The binder, a nanobody, covers a patch of an SHSP domain-containing protein from Cytophagales where two helical leucines and an isoleucine from the following loop form a hydrophobic surface. Glutamates and other polar side chains line its edges. All structures and binding outcomes described here come from computation, and none has been measured.

Target sequence: MPLIRQLQWDELDLLQGLEVIPTEYDDGAGVQYRVEKQGLVLLISLWPATGVVDVTLTHPAADAILLDLRVAVRGTVRYNNDKRGEYLEFPDCVLVSRLGLGEEEAAFSPNLAGRSMLVAVRPHVSIFFE

Starting nanobody sequence: DVQLVESGGGLVQPGGSLRLSCAASGFTDSIKYMGWFRQAPGKEREFIGSIYLPRNFAFYAVSEKGRFTISRDNSKNTLYLQMNSLRPEDTAVYYCAATTKLNYREYDYWGQGTLVTVSS

Folding the sequences together gives this model.
């Protein structure tokens, strides 16, 4: 039976959280948000059919990759504005190898504990796991 | 009701700069987004960018190459479009738009437009 994932988000929540609008990949399989701030480039790609999110943070002037990860997101992405500030919450994330052949399915096992990934771009780019 | 009046259009040489203004009047308290669009001859209207007013942040069409900046003067209900490094391809009628809806893709109020011509 094929694995059905419902990575869900509201475009308006992502707009409020990232302050940019997305590009679609040519095949329509996902979207990418690109945030340029303070010399850094944050790329967030969302793949609804597989339930994964790619996060890349680079410093182009230094030719540096600062962060490059893939997570299986097990819930709905939400914008929050609370005492920690404004951020997006990617709930119940499990890290997945980018070379992980079939590992996305295992990441959706109910026995795996995940952590929320919190992404903010104001006042600067920050990423937390809790 | 909301009325929008654009100004600042005109003739400018390639490489030049121009600042467009959009004065909003009427019942402006419920506006959520104010944005800029343009329409070149024979082409569909193109989204440039918008401001989400409650949190005062601007965002732009992905195709925008960073030459345009959207800002506003809240005390005067005025939206601005600063256009730099202008090219002949920027020749178009530029429209200001506003909406009270939470969807930045649907605009209820439109100005009449201001013509920008970029030519030697």
């Amino acid at each position: 039976m094929p694995l059905i994932r419902q990575l869900q988000w509201d475009e308006l929540d992502l707009l409020q959280g990232l302050e940019v609008i997305p590009t679609e990949y040519d095949d329509g399989a996902g979207v990418q948000y690109r945030v340029e701030k303070q010399g850094l480039v944050l790329l967030i790609s969302l793949w609804p059919a597989t339930g994964v999110v790619d996060v890349t943070l680079t410093h182009p002037a230094a030719d540096a990759i600062l962060l490059d990860l893939r997570v299986a997101v097990r819930g709905t992405v939400r914008y929050n504005n609370d005492k920690r500030g404004e951020y997006l919450e990617f709930p119940d994330c499990v890290l997945v190898s980018r070379l992980g052949l079939g590992e996305e399915e295992a990441a959706f096992s109910p026995n795996l504990a995940g952590r929320s990934m919190l992404v903010a771009v104001r006042p600067h780019v920050s990423i937390f796991f809790e | 009701d909301v009325q929008l009046v654009e100004s600042g259009g005109g003739l400018v040489q390639p490489g030049g700069s121009l600042r467009l203004s959009c004065a909003a009047s009427g019942f402006t308290d419920s506006i959520k987004y104010m944005g800029w669009f343009r329409q070149a001859p024979g082409k569909e209207r193109e989204f440039i960018g918008s401001i989400y007013l409650p949190r005062n942040f601007a965002f732009y069409a992905v195709s925008e190459k960073g030459r345009f900046t959207i800002s506003r003067d809240n005390s005067k209900n005025t939206l601005y479009l600063q256009m730099n490094s202008l090219r002949p391809e920027d020749t178009a009628v530029y429209y200001c738009a506003a909406t009270t809806k939470l969807n930045y893709r649907e605009y209820d109020y439109w100005g009449q437009g201001t013509l920008v011509t970029v030519s030697s």

Residues are numbered sequentially along each chain, not by an antibody scheme. At the start, binder Y33 in CDR1, F57 and F59 in CDR2, and Y104 in CDR3 surround target L15. Binder Y52 and R55 meet target Q16, binder R105 pairs with target E11, and framework residue V62 rests on target T23. Each design adds substitutions to the working design, meaning the best nanobody so far.

## Design 1

Y33->Q + N103->Y is predicted to bind far more weakly than the starting sequence, which remains the working design. Binder Y33 lies against target L15, while binder N103 only grazes target L12. Glutamine replaces a broad ring with a flexible polar chain, plausibly a poor partner for leucine, and tyrosine adds bulk to CDR3. The variant cannot be placed reliably on the target, and either change could be responsible.

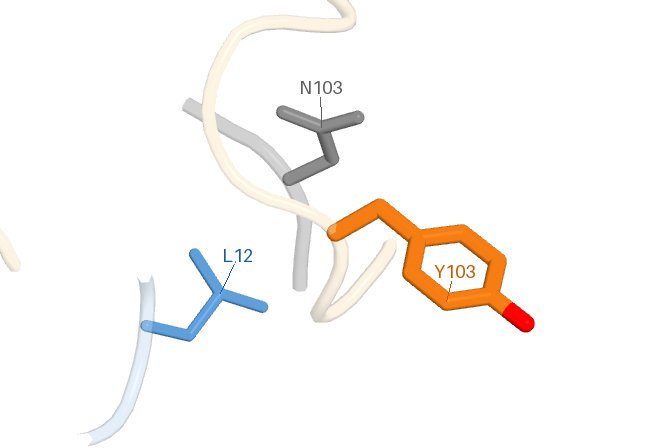
N103->Y near target L12, overlaid on the earlier pose, with the old side chain gray, the new one orange and target residues blue. These views use one predicted model apiece and draw its polar contacts as dashes; the description keeps to bonds found in a majority of the models.

## Design 2

I31->N + L102->S is predicted to boost binding and becomes the working design. Binder position 31 has no lasting contact with the target before or after, and binder S102 brushes target L12 as lightly as the leucine does. Both substitutions make little-used hydrophobic positions polar, which may suit exposed loops, but their contacts do not explain the gain.

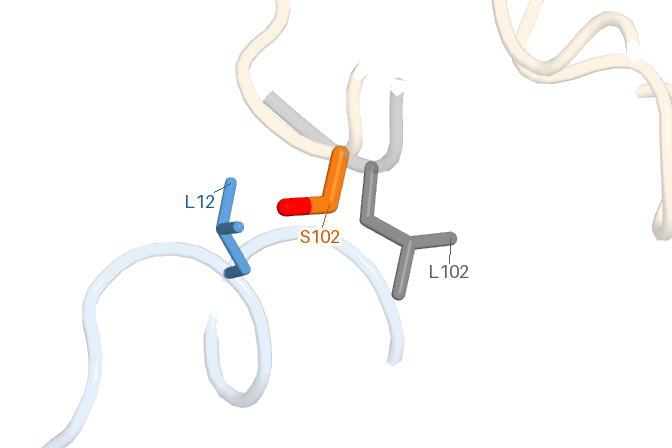
L102->S beside target L12.

## Design 3

With R55->D + Y104->V, the nanobody is much less likely to bind, by the model, and the pair is dropped. In the working design, binder R55 forms salt bridges with target E19 and E86 and hydrogen bonds with target Y79 and the Q16 backbone. Aspartate would bring negative charge to this acidic edge. Binder Y104 hydrogen-bonds to target E11 and covers target L12, L15 and I21, a span probably beyond valine. No dependable complex emerges.

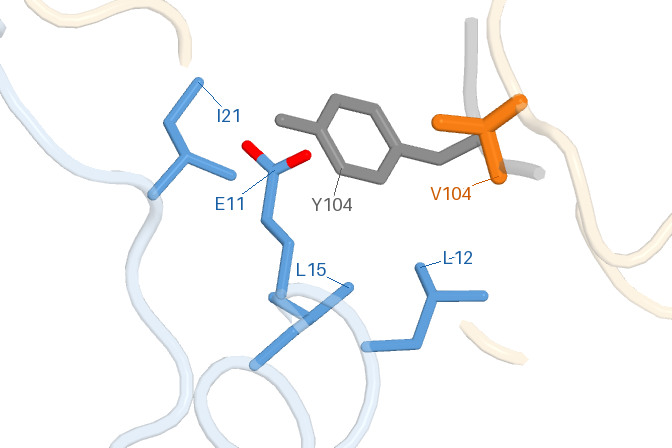
Y104->V on the earlier pose, with target E11, L12, L15 and I21.

## Design 4

Y52->E + Y104->N is predicted to diminish binding sharply and is not kept. Binder Y52 rests against target Q16, and binder Y104 lies across the hydrophobic patch. With both rings gone, the nanobody's placement is uncertain. Asparagine can form hydrogen bonds but offers little nonpolar surface, and glutamate may be unwelcome near an already acidic target site.

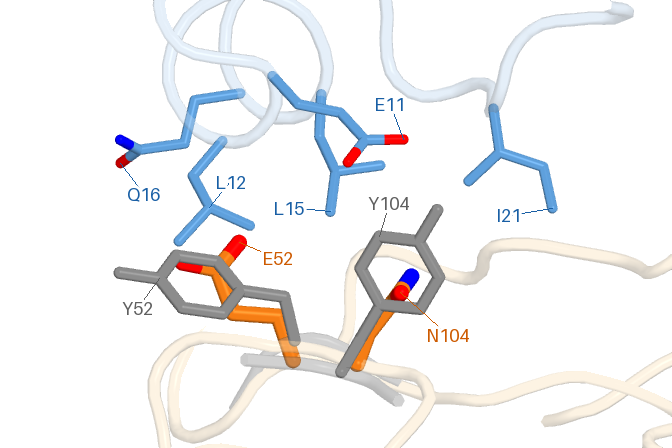
Y52->E + Y104->N on the earlier pose, with target E11, L12, L15, Q16 and I21.

## Design 5

Predicted binding is far weaker with F57->Y + R105->N, so the working design stands. Binder F57 sits against target L15, Q16 and E19, where an added hydroxyl might be hard to accommodate. Neutral asparagine cannot reproduce the salt bridge from binder R105 to target E11. Both explanations are inferences, since the variant has no well-defined bound structure.

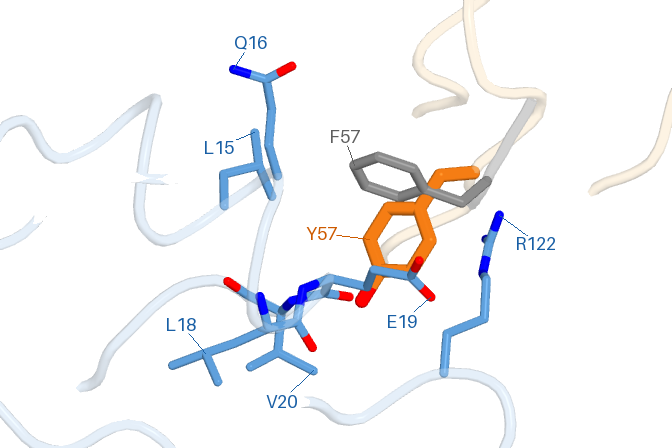
F57->Y on the earlier pose, among target residues including L15, Q16 and E19.

## Design 6

Y104->R + R105->Y makes binding much less likely, by the model, and is set aside. The swap preserves the composition of CDR3 but yields no convincing complex. It puts a charge where the binder's ring covers target L12, L15 and I21, and a ring where its arginine pairs with target E11. Each kind of chemistry apparently needs to face its own partner.

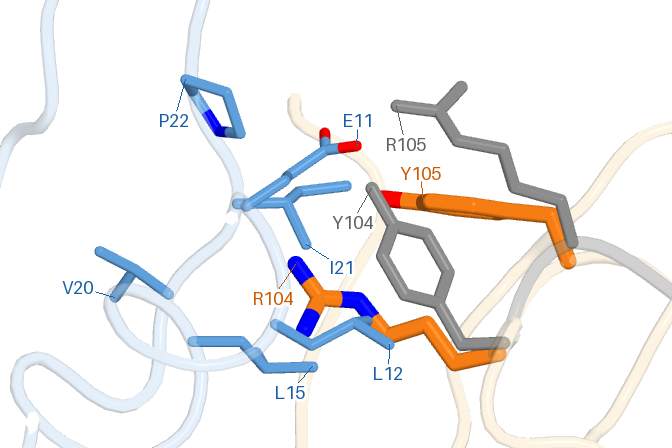
Y104->R + R105->Y on the earlier pose, near target E11, L12, L15 and I21.

## Design 7

The design carrying F59->I + Y104->R is predicted to bind much more weakly and goes no further. Binder F59 and Y104 both press on target L15 and I21, and without them the nanobody finds no clear position. Isoleucine is hydrophobic but lacks a flat face, while arginine again brings charge to nonpolar surface. Its presence in two unfavorable designs casts suspicion on it without isolating its effect.

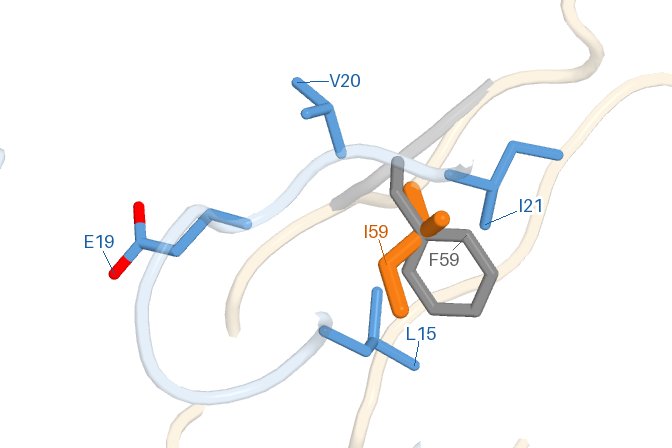
F59->I on the earlier pose, with target L15, E19, V20 and I21.

## Design 8

Y33->F + P54->R greatly diminishes predicted binding and is not carried forward. Phenylalanine retains the ring that binder Y33 sets against target L15, and binder P54 has no persistent target contact, so the old contacts do not account for the loss. Removing proline might loosen the CDR2 turn that presents binder R55 and F57, though there is no trustworthy structure of the variant to check.

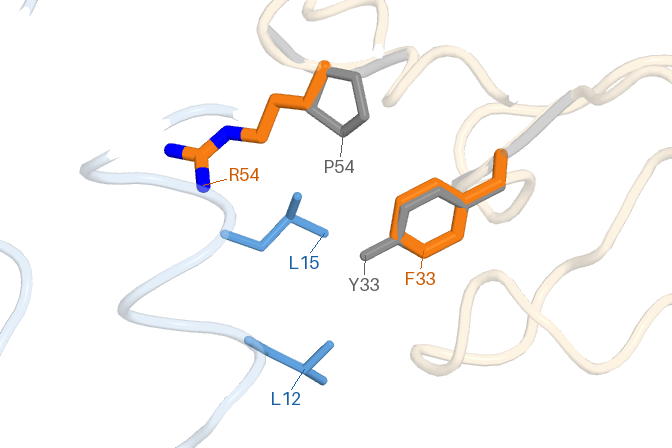
Y33->F + P54->R on the earlier pose, with target L12 and L15.

## Design 9

By the model, Y33->F + F57->Y is far less likely to bind, leaving the working design unchanged. Both original rings touch target L15. The substitutions merely remove a hydroxyl from one and add it to the other, yet the bound arrangement becomes uncertain. Together with design 5, this hints that binder position 57 tolerates a polar ring tip poorly.

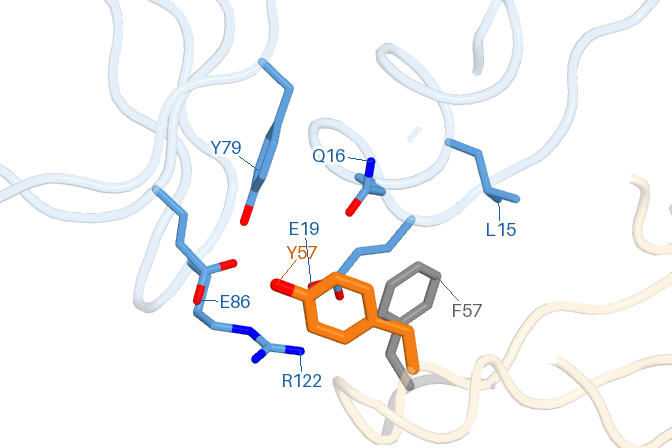
F57->Y on the earlier pose, with target L15, Q16, E19, Y79, E86 and R122.

## Design 10

F57->P + F59->P is predicted to weaken binding severely and is discarded. Between them, the binder's two phenylalanines cover target L15, Q16, E19 and I21. Proline has much less reach, restricts the backbone and lacks an amide hydrogen, so the pair probably distorts CDR2 as well as removing contact surface. No credible placement is found.

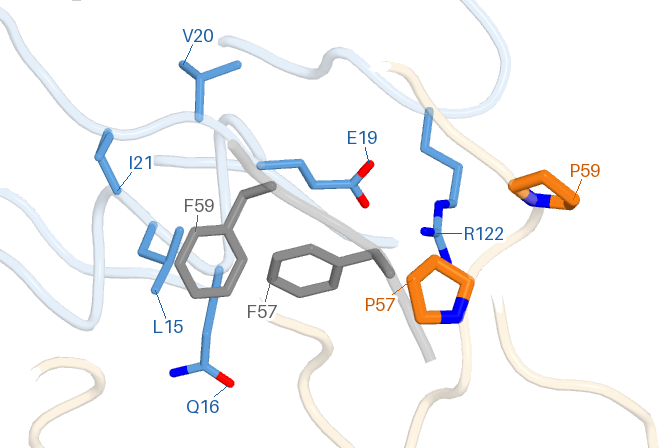
F57->P + F59->P on the earlier pose, near target L15, Q16, E19 and I21.

## Design 11

Y33->L + N103->I gives much weaker predicted binding and is not retained. The substitutions put aliphatic side chains where binder Y33 meets target L15 and binder N103 skims target L12. Although these seem natural partners for leucines, the complex is poorly defined. Ring shape at binder position 33 may matter, or branched isoleucine may disfavor a CDR3 conformation that asparagine allows.

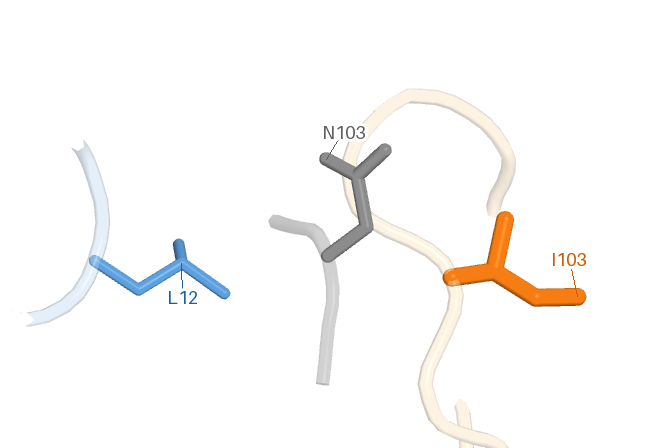
N103->I on the earlier pose, beside target L12.

## Design 12

S102->T + Y104->W is predicted to bind more tightly, and both substitutions enter the working design. With its extra methyl group, binder T102 settles against target L12, which serine only brushes. Binder W104 keeps the contact with target I21 but gives up tyrosine's hydrogen bond to target E11 and its packing against target L12 and L15. Binder framework residue F47 now also reaches target I21. Better enclosure of that isoleucine may outweigh the lost contacts, although the gain cannot be assigned to either substitution alone.

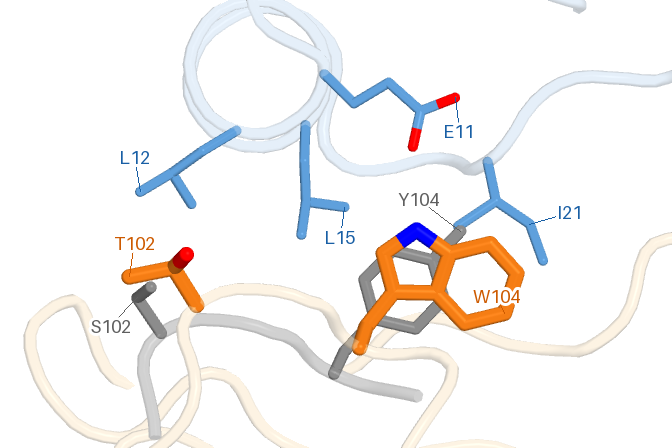
S102->T + Y104->W with target E11, L12, L15 and I21.

## Design 13

F57->L + F59->M leaves the nanobody far less likely to bind, by the model, so both phenylalanines stay. Binder F57 still lies against target L15, Q16 and E19, and binder F59 bridges target L15 and I21. Leucine and methionine preserve nonpolar character but give no reliable complex, suggesting that at least one of these positions needs a broad, rigid ring.

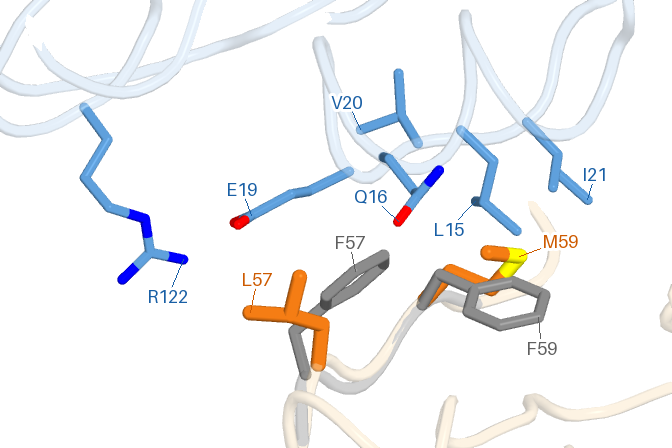
F57->L + F59->M on the earlier pose, near target L15, Q16, E19 and I21.

## Design 14

Y33->F + T102->S boosts predicted binding and is adopted as the working design. Binder F33 rests on target L15 as tyrosine does, so this contact does not need the hydroxyl. Binder S102 returns to a glancing touch on target L12, while binder R55 gains packing against target E86. A subtle shift in fit may be involved, as the contacts at the substituted positions do not explain the gain. The losses in designs 8 and 9 may therefore reflect the partner substitutions, or the earlier CDR3 sequence, more than F33 itself.

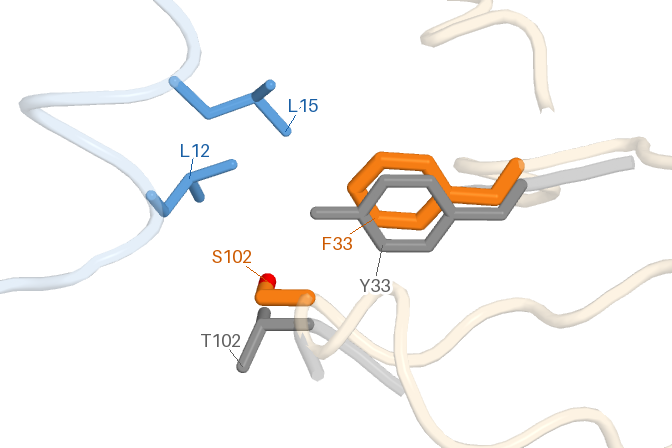
Y33->F + T102->S with target L12 and L15.

## Design 15

Much weaker binding is predicted for F57->L + F59->Y, and neither substitution is kept. Leucine again removes the binder ring that meets target L15, Q16 and E19. Binder position 59 stays aromatic this time, but gains a hydroxyl near nonpolar target L15 and I21. Either change could spoil the fit, and the modelled arrangement is too uncertain to tell which.

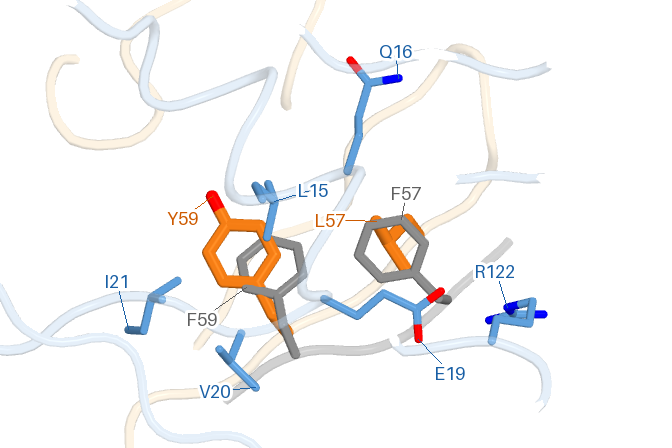
F57->L + F59->Y near target L15, Q16, E19 and I21.

## Design 16

F57->V + W104->F is predicted to diminish binding greatly, and the working design is retained. Both side chains shrink, and the nanobody no longer has a definite position. Valine is probably too short to span target L15, Q16 and E19, while phenylalanine offers target I21 less surface than tryptophan. Whether binder position 104 would accept phenylalanine alone remains open.

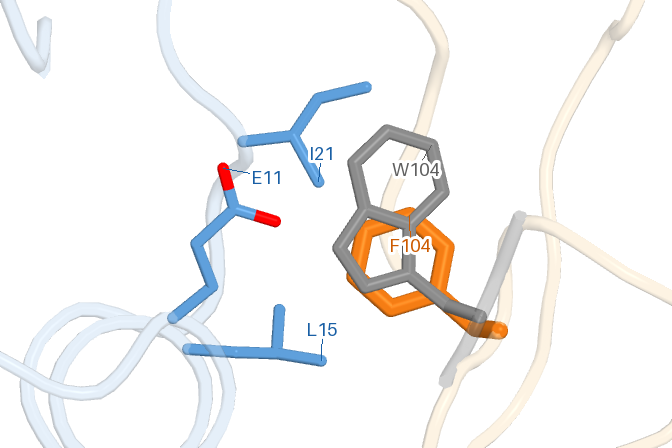
W104->F on the earlier pose, with target E11, L15 and I21.

## Design 17

With F57->D + S102->N, binding is far less likely, by the model, and the design is passed over. The nanobody sits differently on the target. Binder D57 touches target L12 instead of L15, Q16 and E19. Binder N102 lies against target I21 and forms a backbone-to-backbone hydrogen bond with it, whereas serine only grazes target L12. Aspartate plausibly suits the original site poorly, with a leucine and a glutamate as neighbors, and the new contacts do not appear to compensate.

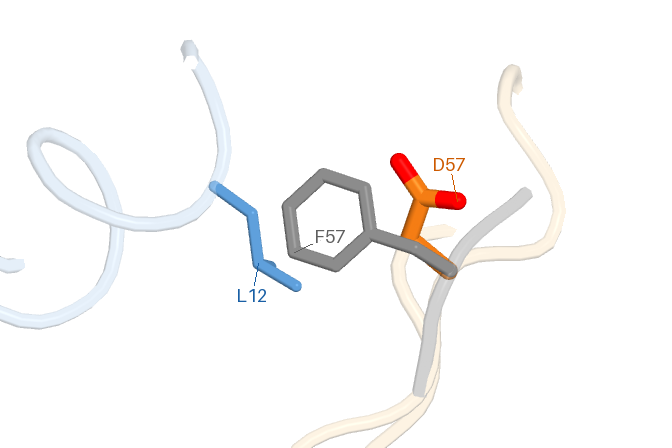
F57->D beside target L12, with the old binder overlaid on the new pose.

## Design 18

Y52->R + F57->Y is predicted to bind far more weakly and is not adopted. Binder Y52 contacts target L12 as well as Q16 in the working design, and flexible, charged arginine may replace that ring poorly. Tyrosine at binder position 57 again adds a hydroxyl near target L15, Q16 and E19. As in designs 5 and 9, it accompanies the loss of a well-defined complex.

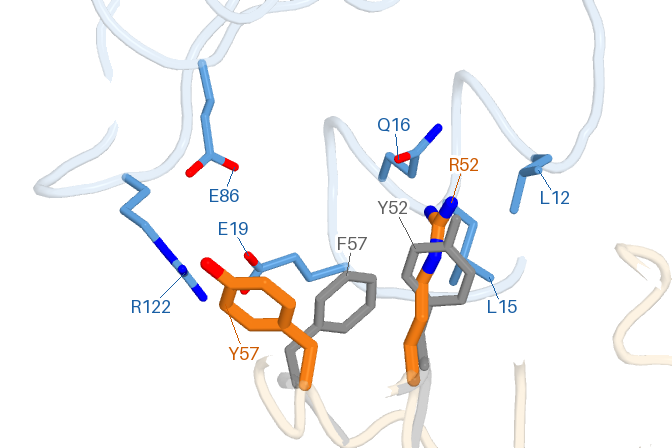
Y52->R + F57->Y on the earlier pose, near target L12, L15, Q16 and E19.

## What the predictions favor

Design 14 ranks best overall and is predicted to bind much more tightly than the start, with a confidently modelled interface. It differs from the start by I31->N + Y33->F + L102->S + Y104->W.

Final nanobody sequence: DVQLVESGGGLVQPGGSLRLSCAASGFTDSNKFMGWFRQAPGKEREFIGSIYLPRNFAFYAVSEKGRFTISRDNSKNTLYLQMNSLRPEDTAVYYCAATTKSNWREYDYWGQGTLVTVSS

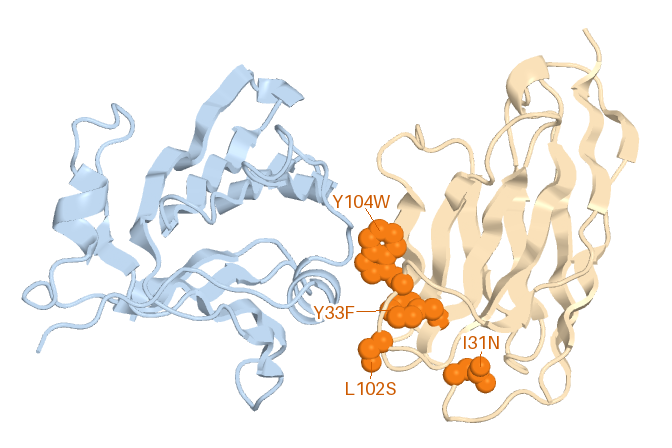
The whole final complex, with the target pale blue, the binder pale orange and side chains that differ from the start as orange spheres.

The predictions favor an aromatic cover over the target's hydrophobic patch. Binder F33, F57 and F59 gather around target L15, binder Y52 lies on target L12 and Q16, and binder F59, V62 and W104 meet target I21. Phenylalanine is preferred at binder positions 57 and 59. Positions 33 and 104 accept tyrosine, although the best combination has phenylalanine and tryptophan, respectively.

At the acidic edges, the favored designs keep arginines: binder R105 pairs with target E11, and binder R55 engages target E86 and Y79 despite the nearby positive charge of target R122. Small polar side chains suit binder positions 31 and 102.

Because substitutions come in pairs, the preferences at single positions remain inferences. With that limit, the predictions argue against replacing the central rings with aliphatic, small polar or charged side chains, adding hydroxyls at binder positions 57 and 59, adding or removing prolines in CDR2, and giving up either interface arginine.